Side-chain swaps in a nanobody against a KTSC domain-containing protein

The target is a KTSC domain-containing protein from Acinetobacter.

Target sequence: MPLLTDTTISESMLVESLENDAITHIRIIPIEGKFSVYISLNWKDGESLLVTSKKQPRFWSSLDRLFRFITDKSTNSHKLQISITAKG

Starting nanobody, numbered sequentially along the chain: EVQLVESGGGLVQPGGSLTLSCAASGFTLSDDGTAWYRQAPGKKRELVAYITSLGITIYMDSVKGRFTISRDNAKNSVYLQMNSLRAEDTAVYYCAKEGLDDSLSYDYAIYYWGQGTLVTVSS

Predicted starting complex, target first:
């Protein structure tokens, strides 16, 4: 039985949210050698899955690059909570 | 030529401690991220701990507070300090290094793997 999120976030909205300090939590999920990303925003309930322009999950193969991306775009990175959790 | 060599595995009693080492040659560990993974018999290989090129560390919840990853740049080595060991920590532990090829958004990370070191936690 699949559990599907109805809520997604584009990369451009993620960048805008990071730049405006609108993210409360980033949850990273390892999936078969890659990483998917869920975002909690301070203005809505629930988590949003980071997706590509084609609405497919945006996977990262490098945590180092993912962390650099987040910290480069964030205006207040020390307040940002980031976790890695196993899925399933 | 790139090599990662793990060492420090062995038999330890529950509640004990063990330090794993991963020595790298042929490349500089601090240029990219480095991880410890583990694989128990009959299970998928899972991430345990990760250290970024900038020294940021992150841990899976199952080991958080008990395990510490660290890097010694002068020795080109990464360590995993394992405390309060439990039977479920029994696994082959692997050191893994991310590659440098930045064509990698999500499908192109190259990972270099060591041969693994066995940790057995048994009374």
């Amino acid at each position: 039985m699949p559990l599907l999120t109805d809520t997604t976030i584009s990369e451009s909205m993620l960048v805008e949210s990071l730049e405006n300090d609108a993210i409360t939590h980033i949850r990273i999920i390892p999936i078969e050698g890659k990483f998917s990303v869920y975002i909690s925003l301070n203005w809505k309930d629930g988590e949003s899955l980071l997706v590509t322009s084609k609405k497919q999950p945006r996977f990262w193969s490098s945590l180092d690059r993912l962390f650099r991306f987040i910290t480069d775009k964030s205006t207040n990175s020390h307040k940002l909570q980031i976790s890695i959790t196993a899925k399933g | 030529e790139v090599q990662l060599v793990e060492s420090g595995g062995g038999l330890v009693q529950p509640g004990g401690s063990l330090t794993l080492s991963c020595a790298a040659s042929g490349f500089t560990l601090s240029d990219d991220g480095t991880a410890w993974y583990r694989q128990a018999p009959g299970k998928k290989r899972e991430l345990v701990a990760y250290i970024t090129s900038l020294g940021i560390t992150i841990y899976m919840d199952s080991v958080k507070g008990r395990f510490t990853i660290s890097r010694d740049n002068a020795k080109n080595s990464v360590y995993l300090q394992m405390n309060s060991l439990r039977a479920e920590d029994t696994a082959v532990y692997y050191c893994a290094k991310e590659g440098l090829d930045d064509s990698l958004s999500y499908d192109y990370a190259i990972y270099y793997w060591g041969q693994g070191t066995l940790v057995t936690v048994s009374s």

All structures and binding effects here are computed predictions, with no experimental measurement behind them.

Trial 1. Ile58→Trp enlarges a CDR2 residue that rests against the target's Phe67, Ser83 and Ile84. Predicted affinity decreases sharply from the starting design. No reliable pose emerges, perhaps because the indole is too bulky for this patch.

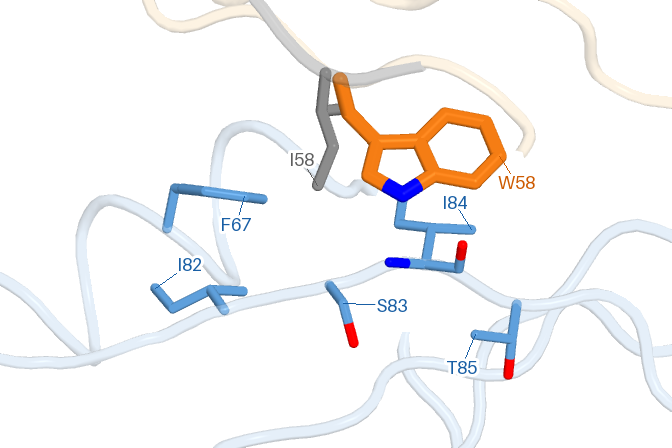
Ile58→Trp near target Phe67, Ser83 and Ile84, with the old side chain gray, the new one orange and target residues blue. Here and below, any dashes link polar atoms that lie close in one sampled model; the description keeps to bonds found in a majority of the models.

Trial 2. Ile58→Asn puts a polar amide against the same patch. This variant is expected to be a much weaker binder than the start. Its placement is uncertain, but since asparagine is close to isoleucine in size, lost hydrophobicity is the likely cause.

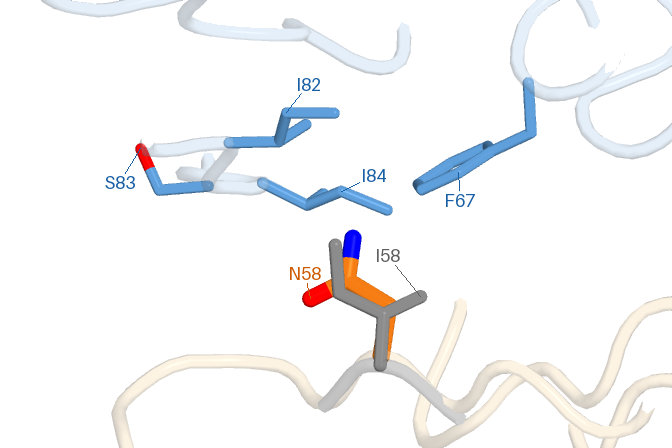
Ile58→Asn near target Phe67, Ile82, Ser83 and Ile84.

Trial 3. Tyr106→Glu replaces a CDR3 ring that lies on the target's Trp60. The swap is predicted to impair binding and is dropped. The complex cannot be modelled with confidence; a carboxylate probably makes a poor substitute for aromatic packing.

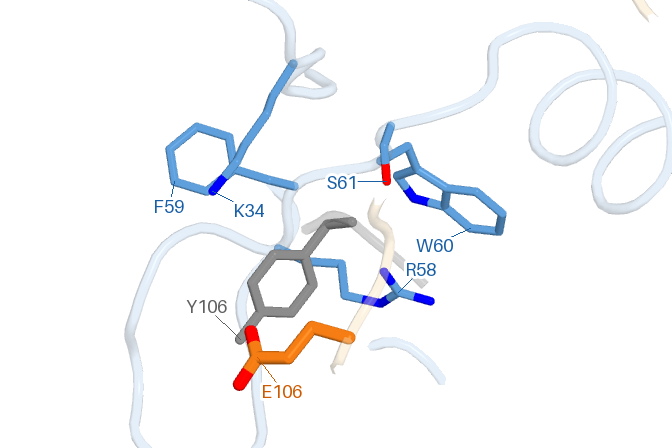
Tyr106→Glu near target Arg58, Trp60 and Ser61.

Trial 4. Leu100→Trp alters a CDR3 residue that only grazes the target's Arg65. Predicted affinity is essentially unchanged, so the start remains the best design so far. Trp100 packs against Arg65, and the binder's Ser53 gains a hydrogen bond to target Arg68, yet the added contacts bring no clear benefit.

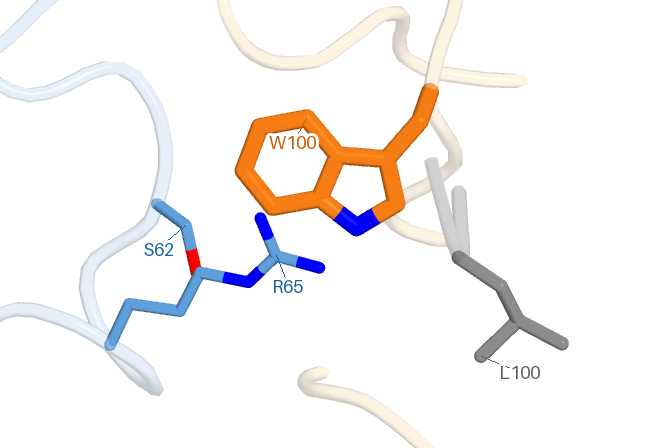
Leu100→Trp near target Ser62 and Arg65.

Trial 5. Leu100→Tyr/Tyr108→Glu changes that leucine along with a CDR3 tyrosine whose backbone hydrogen-bonds to target Ser61. Predicted affinity increases, and both swaps are carried forward. Tyr100 packs against target Arg65, while Glu108 only brushes Ser61, Ser62 and Arg65. The binder's Ser53 and Tyr106 gain hydrogen bonds to target Arg68 and Glu11, respectively. A ring and a negative charge may both suit Arg65, but neither swap can take sole credit.

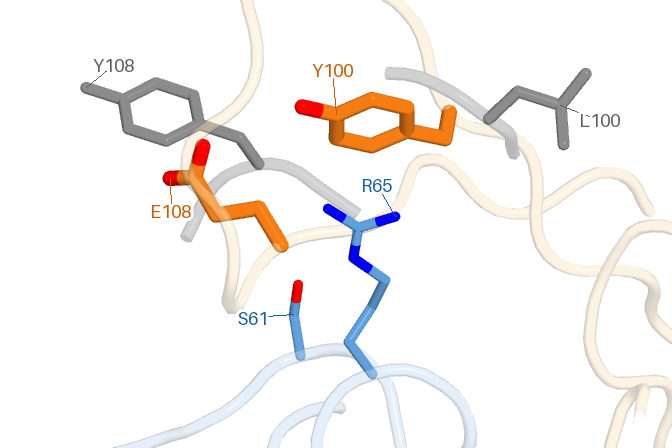
Leu100→Tyr/Tyr108→Glu near target Ser61 and Arg65.

Trial 6. Ala109→Leu enlarges a CDR3 residue that sits against target Ser62 and bonds to Ser61 through its backbone. The variant is far inferior by the score to the best design so far. It has no dependable pose, which suggests little spare room where the loop meets the target.

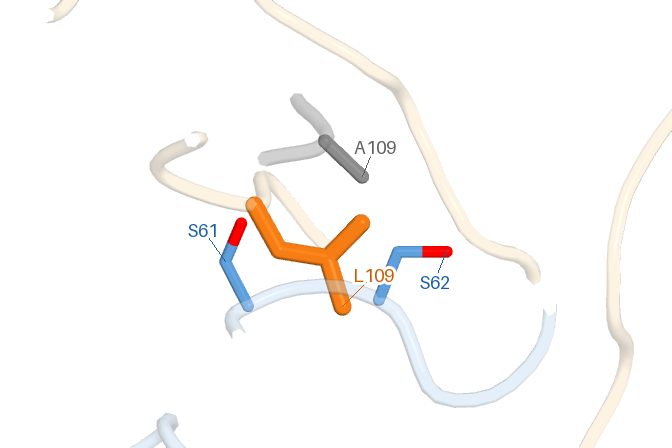
Ala109→Leu near target Ser61 and Ser62.

Trial 7. Gly33→Asn/Tyr50→Ile changes a CDR1 glycine that skims target Asp64 and a CDR2 tyrosine that packs against target Leu63 and hydrogen-bonds to the Asp64 backbone. The pair is predicted to impair binding severely. With no convincing pose, crowding at position 33 and loss of the ring at 50 both remain possible causes.

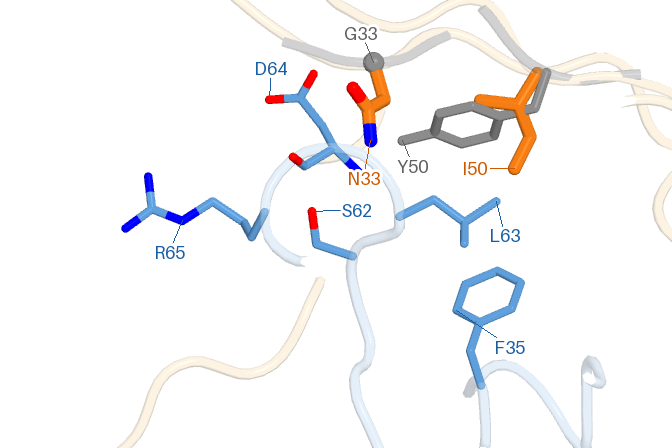
Gly33→Asn/Tyr50→Ile near target Phe35, Leu63 and Asp64.

Trial 8. Tyr100→Trp exchanges the CDR3 ring lying on target Arg65 for a larger one. Predicted affinity stays about level, and tyrosine is retained. Tryptophan makes the same contact, so either flat ring seems to serve beside the arginine.

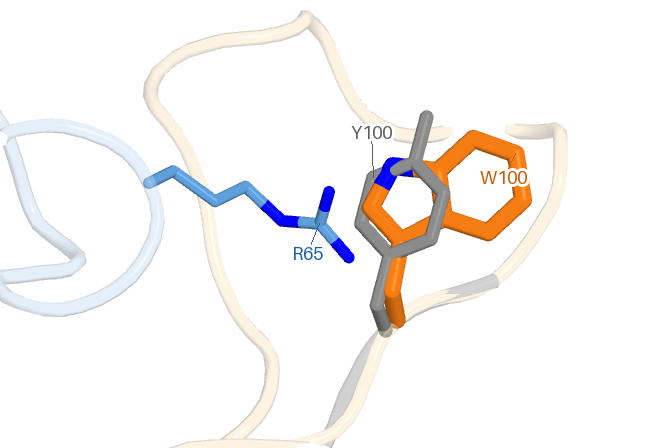
Tyr100→Trp near target Arg65.

Trial 9. Asp31→Thr removes a CDR1 charge in marginal contact with target Arg68. The variant is comparable by the score and is not adopted. Threonine's contact is equally faint, suggesting that this peripheral position contributes little.

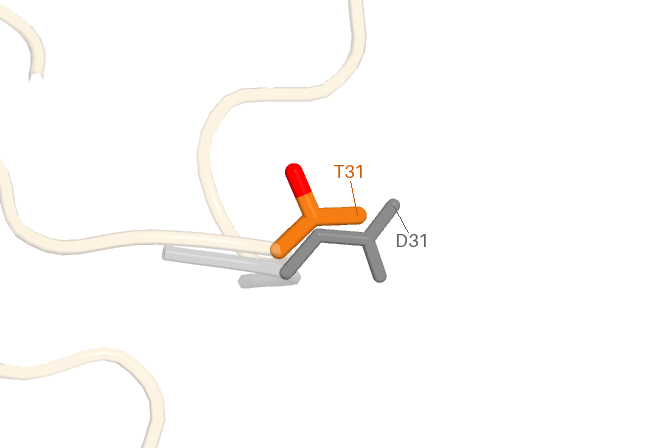
Asp31→Thr, with no target residue close enough to be drawn.

Trial 10. Tyr50→Leu/Tyr106→His/Tyr111→Gln replaces tyrosines in CDR2 and CDR3. Tyr50 meets target Leu63 and Asp64; Tyr106 hydrogen-bonds to target Glu11 and Arg58 and lies against Trp60 and Phe69; Tyr111 bonds to the target's Ser61 backbone. Predicted affinity decreases steeply. No trustworthy complex results, and the loss cannot be assigned to any single swap.

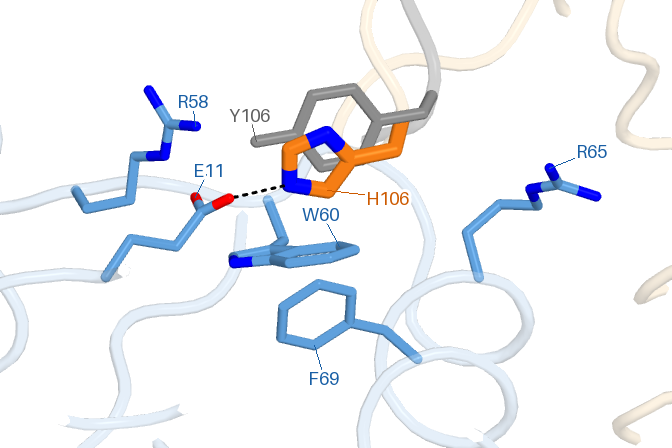
Tyr106→His near target Glu11, Arg58, Trp60 and Phe69.

Trial 11. Tyr111→Glu changes only the CDR3 tyrosine that bonds to the target's Ser61 backbone. A much weaker binder is expected, and its pose is unresolved. A charged glutamate cannot donate a hydrogen bond as the tyrosine hydroxyl can, which may explain the loss.

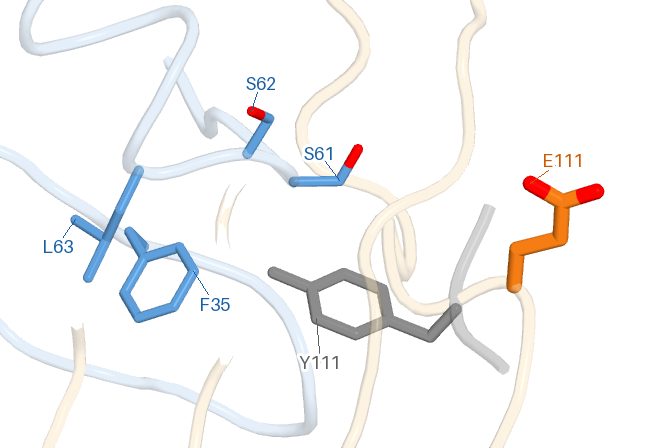
Tyr111→Glu near target Ser61, Ser62 and Leu63.

Trial 12. Tyr50→Lys substitutes a flexible, charged chain for the CDR2 ring at target Leu63 and Asp64. By the score, this variant is greatly inferior, so the trial 5 design stands. No pose is well supported; burying a charge beside leucine while losing the ring is probably costly.

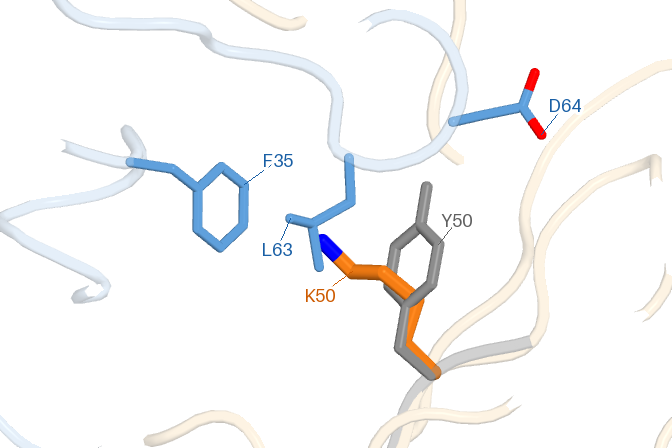
Tyr50→Lys near target Phe35, Leu63 and Asp64.

Trial 13. Asp31→Trp/Glu108→Gly replaces two lightly engaged acids, the first near target Arg68 and the second near Ser61, Ser62 and Arg65. Predicted affinity decreases. Both new residues make only slight contact, and the binder's Asp107 loses its packing with target Arg58 and its backbone bond to Ser61. Glycine may loosen CDR3, though its effect is not isolated.

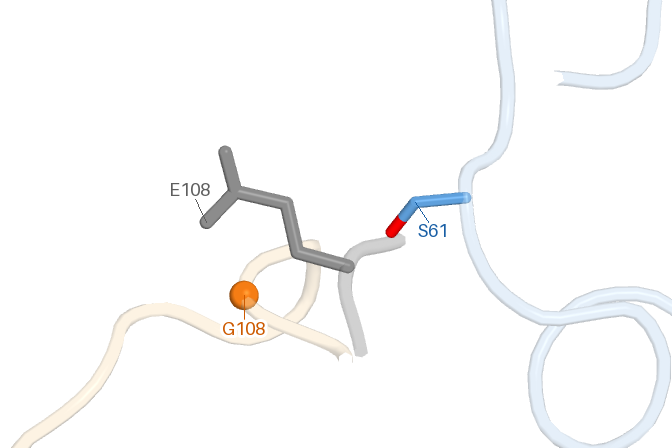
Glu108→Gly near target Ser61.

Trial 14. Leu54→Phe changes a CDR2 residue that scarcely reaches target Asp64. The swap is predicted to improve binding and joins the best design so far. Phe54 lies against the target's helical Phe67 and Arg68, and covering that surface probably supplies the gain. Elsewhere, the binder's Glu98 and Tyr100 gain hydrogen bonds to the target's Asp64 backbone and Ser62, respectively, while Tyr106 loses those to target Glu11 and Arg58.

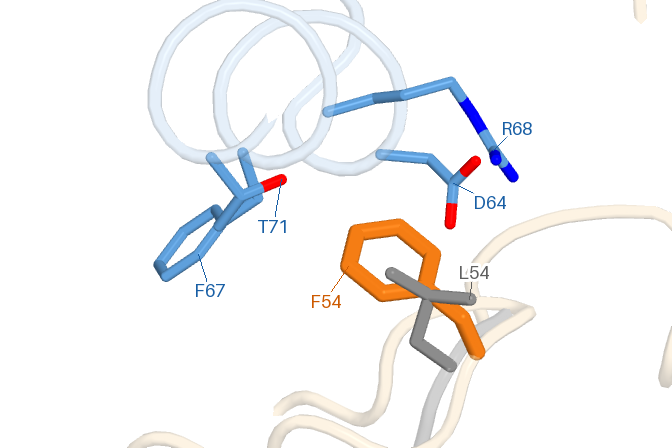
Leu54→Phe near target Asp64, Phe67 and Arg68.

Trial 15. Tyr106→Asp/Glu108→Asp/Tyr111→Arg alters CDR3, where Tyr106 rests on target Trp60 and Arg65, Glu108 skims target Ser61 and Ser62, and Tyr111 bonds to the Ser61 backbone. The result is expected to be a far weaker binder. Both aspartates make backbone hydrogen bonds to Ser61, but position 106 leaves Trp60 and Arg111 finds no lasting partner. The new bonds apparently cannot make up for the missing tyrosines.

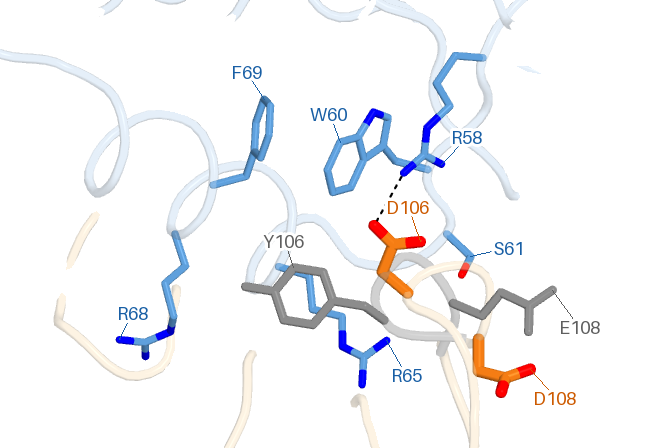
Tyr106→Asp/Glu108→Asp near target Trp60, Ser61 and Arg65.

Trial 16. Tyr50→Phe/Ser53→Thr/Asp107→Ser spans CDR2 and CDR3. Tyr50 meets target Leu63 and Asp64, and Ser53 hydrogen-bonds to target Asp64 and Arg68. Asp107 forms a salt bridge with target Arg58, touches Trp60 and pairs backbones with Ser61 and Ser62. The combination is superior by the score and is carried forward. Phe50 gives up the hydrogen bond to Asp64 but packs against it and Leu63, and Thr53 adds packing on Asp64. Ser107 keeps the backbone pairing and hydrogen-bonds to Arg58. The tyrosine hydroxyl and the salt bridge thus appear dispensable.

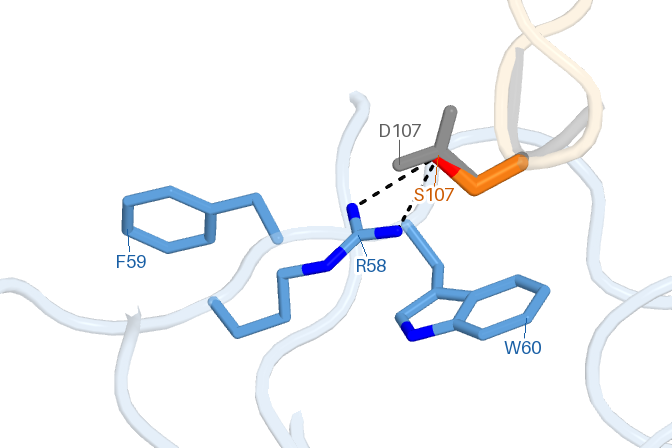
Asp107→Ser near target Arg58, Phe59 and Trp60.

Trial 17. Thr53→Ser removes a methyl group from the CDR2 residue that presses on target Asp64 and bonds to it and Arg68. Predicted affinity increases, so serine is restored. The hydrogen bonds persist without the packing, and the binder's Tyr100 again rests on target Ser62. The methyl may crowd this polar site, and the previous gain likely came from Phe50, Ser107 or both.

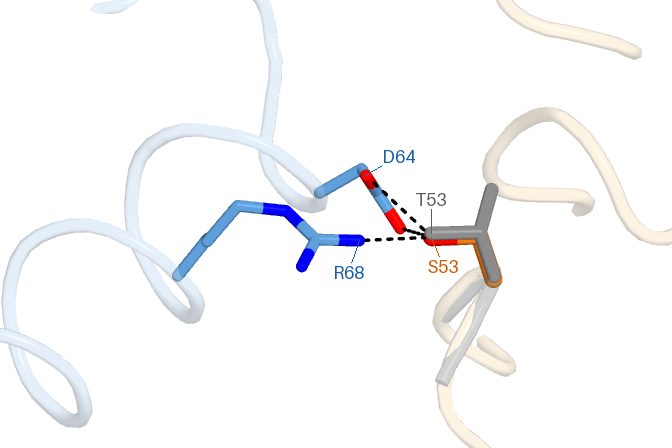
Thr53→Ser near target Asp64 and Arg68.

Trial 18. Phe50→Ser/Phe54→Leu/Tyr100→Thr replaces the rings on target Leu63 and Asp64, Phe67 and Arg68, and Ser62 and Arg65, respectively. Together the swaps are predicted to impair binding heavily. The nanobody cannot be placed reliably, plausibly because so much aromatic packing goes at once.

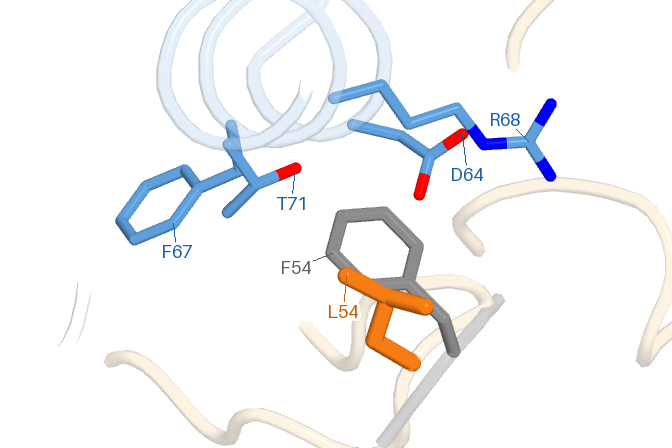
Phe54→Leu near target Asp64, Phe67 and Arg68.

Trial 19. Asp32→His/Ile58→Glu/Ser107→Leu changes each CDR. Asp32 grazes target Asp64, Ile58 lies on target Phe67 and Ile82 through Ile84, and Ser107 engages target Arg58 and Trp60 through Ser62. Predicted affinity decreases greatly, and no credible pose is found. A charge at position 58 is a likely contributor given trials 1 and 2, but it is not tested alone.

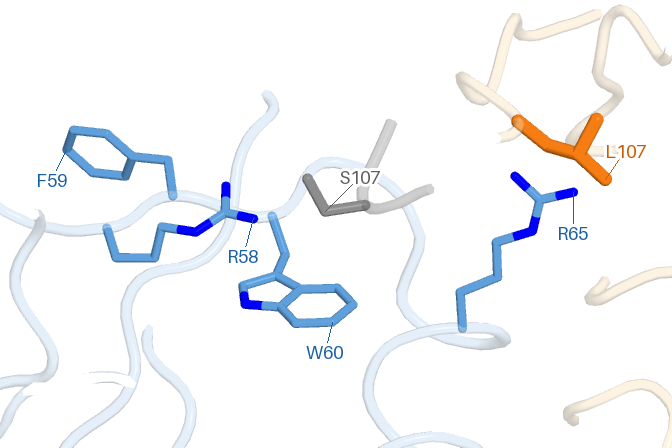
Ser107→Leu near target Arg58, Trp60 and Arg65.

The best design overall comes from trial 17. It carries Tyr50→Phe/Leu54→Phe/Leu100→Tyr/Asp107→Ser/Tyr108→Glu and is expected to be a much stronger binder than the start, with a confidently modelled interface.

Final sequence: EVQLVESGGGLVQPGGSLTLSCAASGFTLSDDGTAWYRQAPGKKRELVAFITSFGITIYMDSVKGRFTISRDNAKNSVYLQMNSLRAEDTAVYYCAKEGYDDSLSYSEAIYYWGQGTLVTVSS

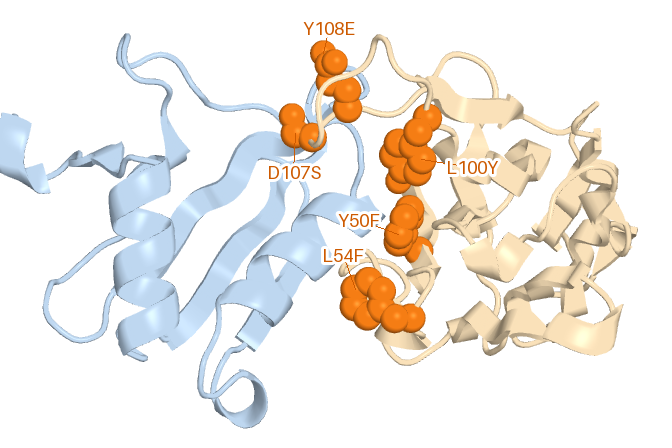
The whole final complex, with the target pale blue, the binder pale orange and side chains that differ from the start as orange spheres.

The predictions favor a binder that covers the target's Leu63, Phe67 and Ile84 with well-fitted hydrophobic side chains. That means aromatic rings at binder positions 50 and 54 and isoleucine at 58, supported by Leu47, Ile56 and Met60. Beside them, a small serine at 53 suits the target's Asp64 and Arg68.

Along the target's Arg58 to Arg65 stretch, they favor close hydrogen bonding from the binder's Glu98, Tyr111 and compact Ser107 and Ala109, with a ring at 106 against target Trp60. Tyr100 and Glu108 help as a pair, and tryptophan does about as well at 100.

They disfavor bulk or polarity at binder position 58, a larger residue such as leucine at 109, and charges in place of the rings at 50, 106 and 111. Extra contact alone, as with threonine at 53, does not ensure higher predicted affinity.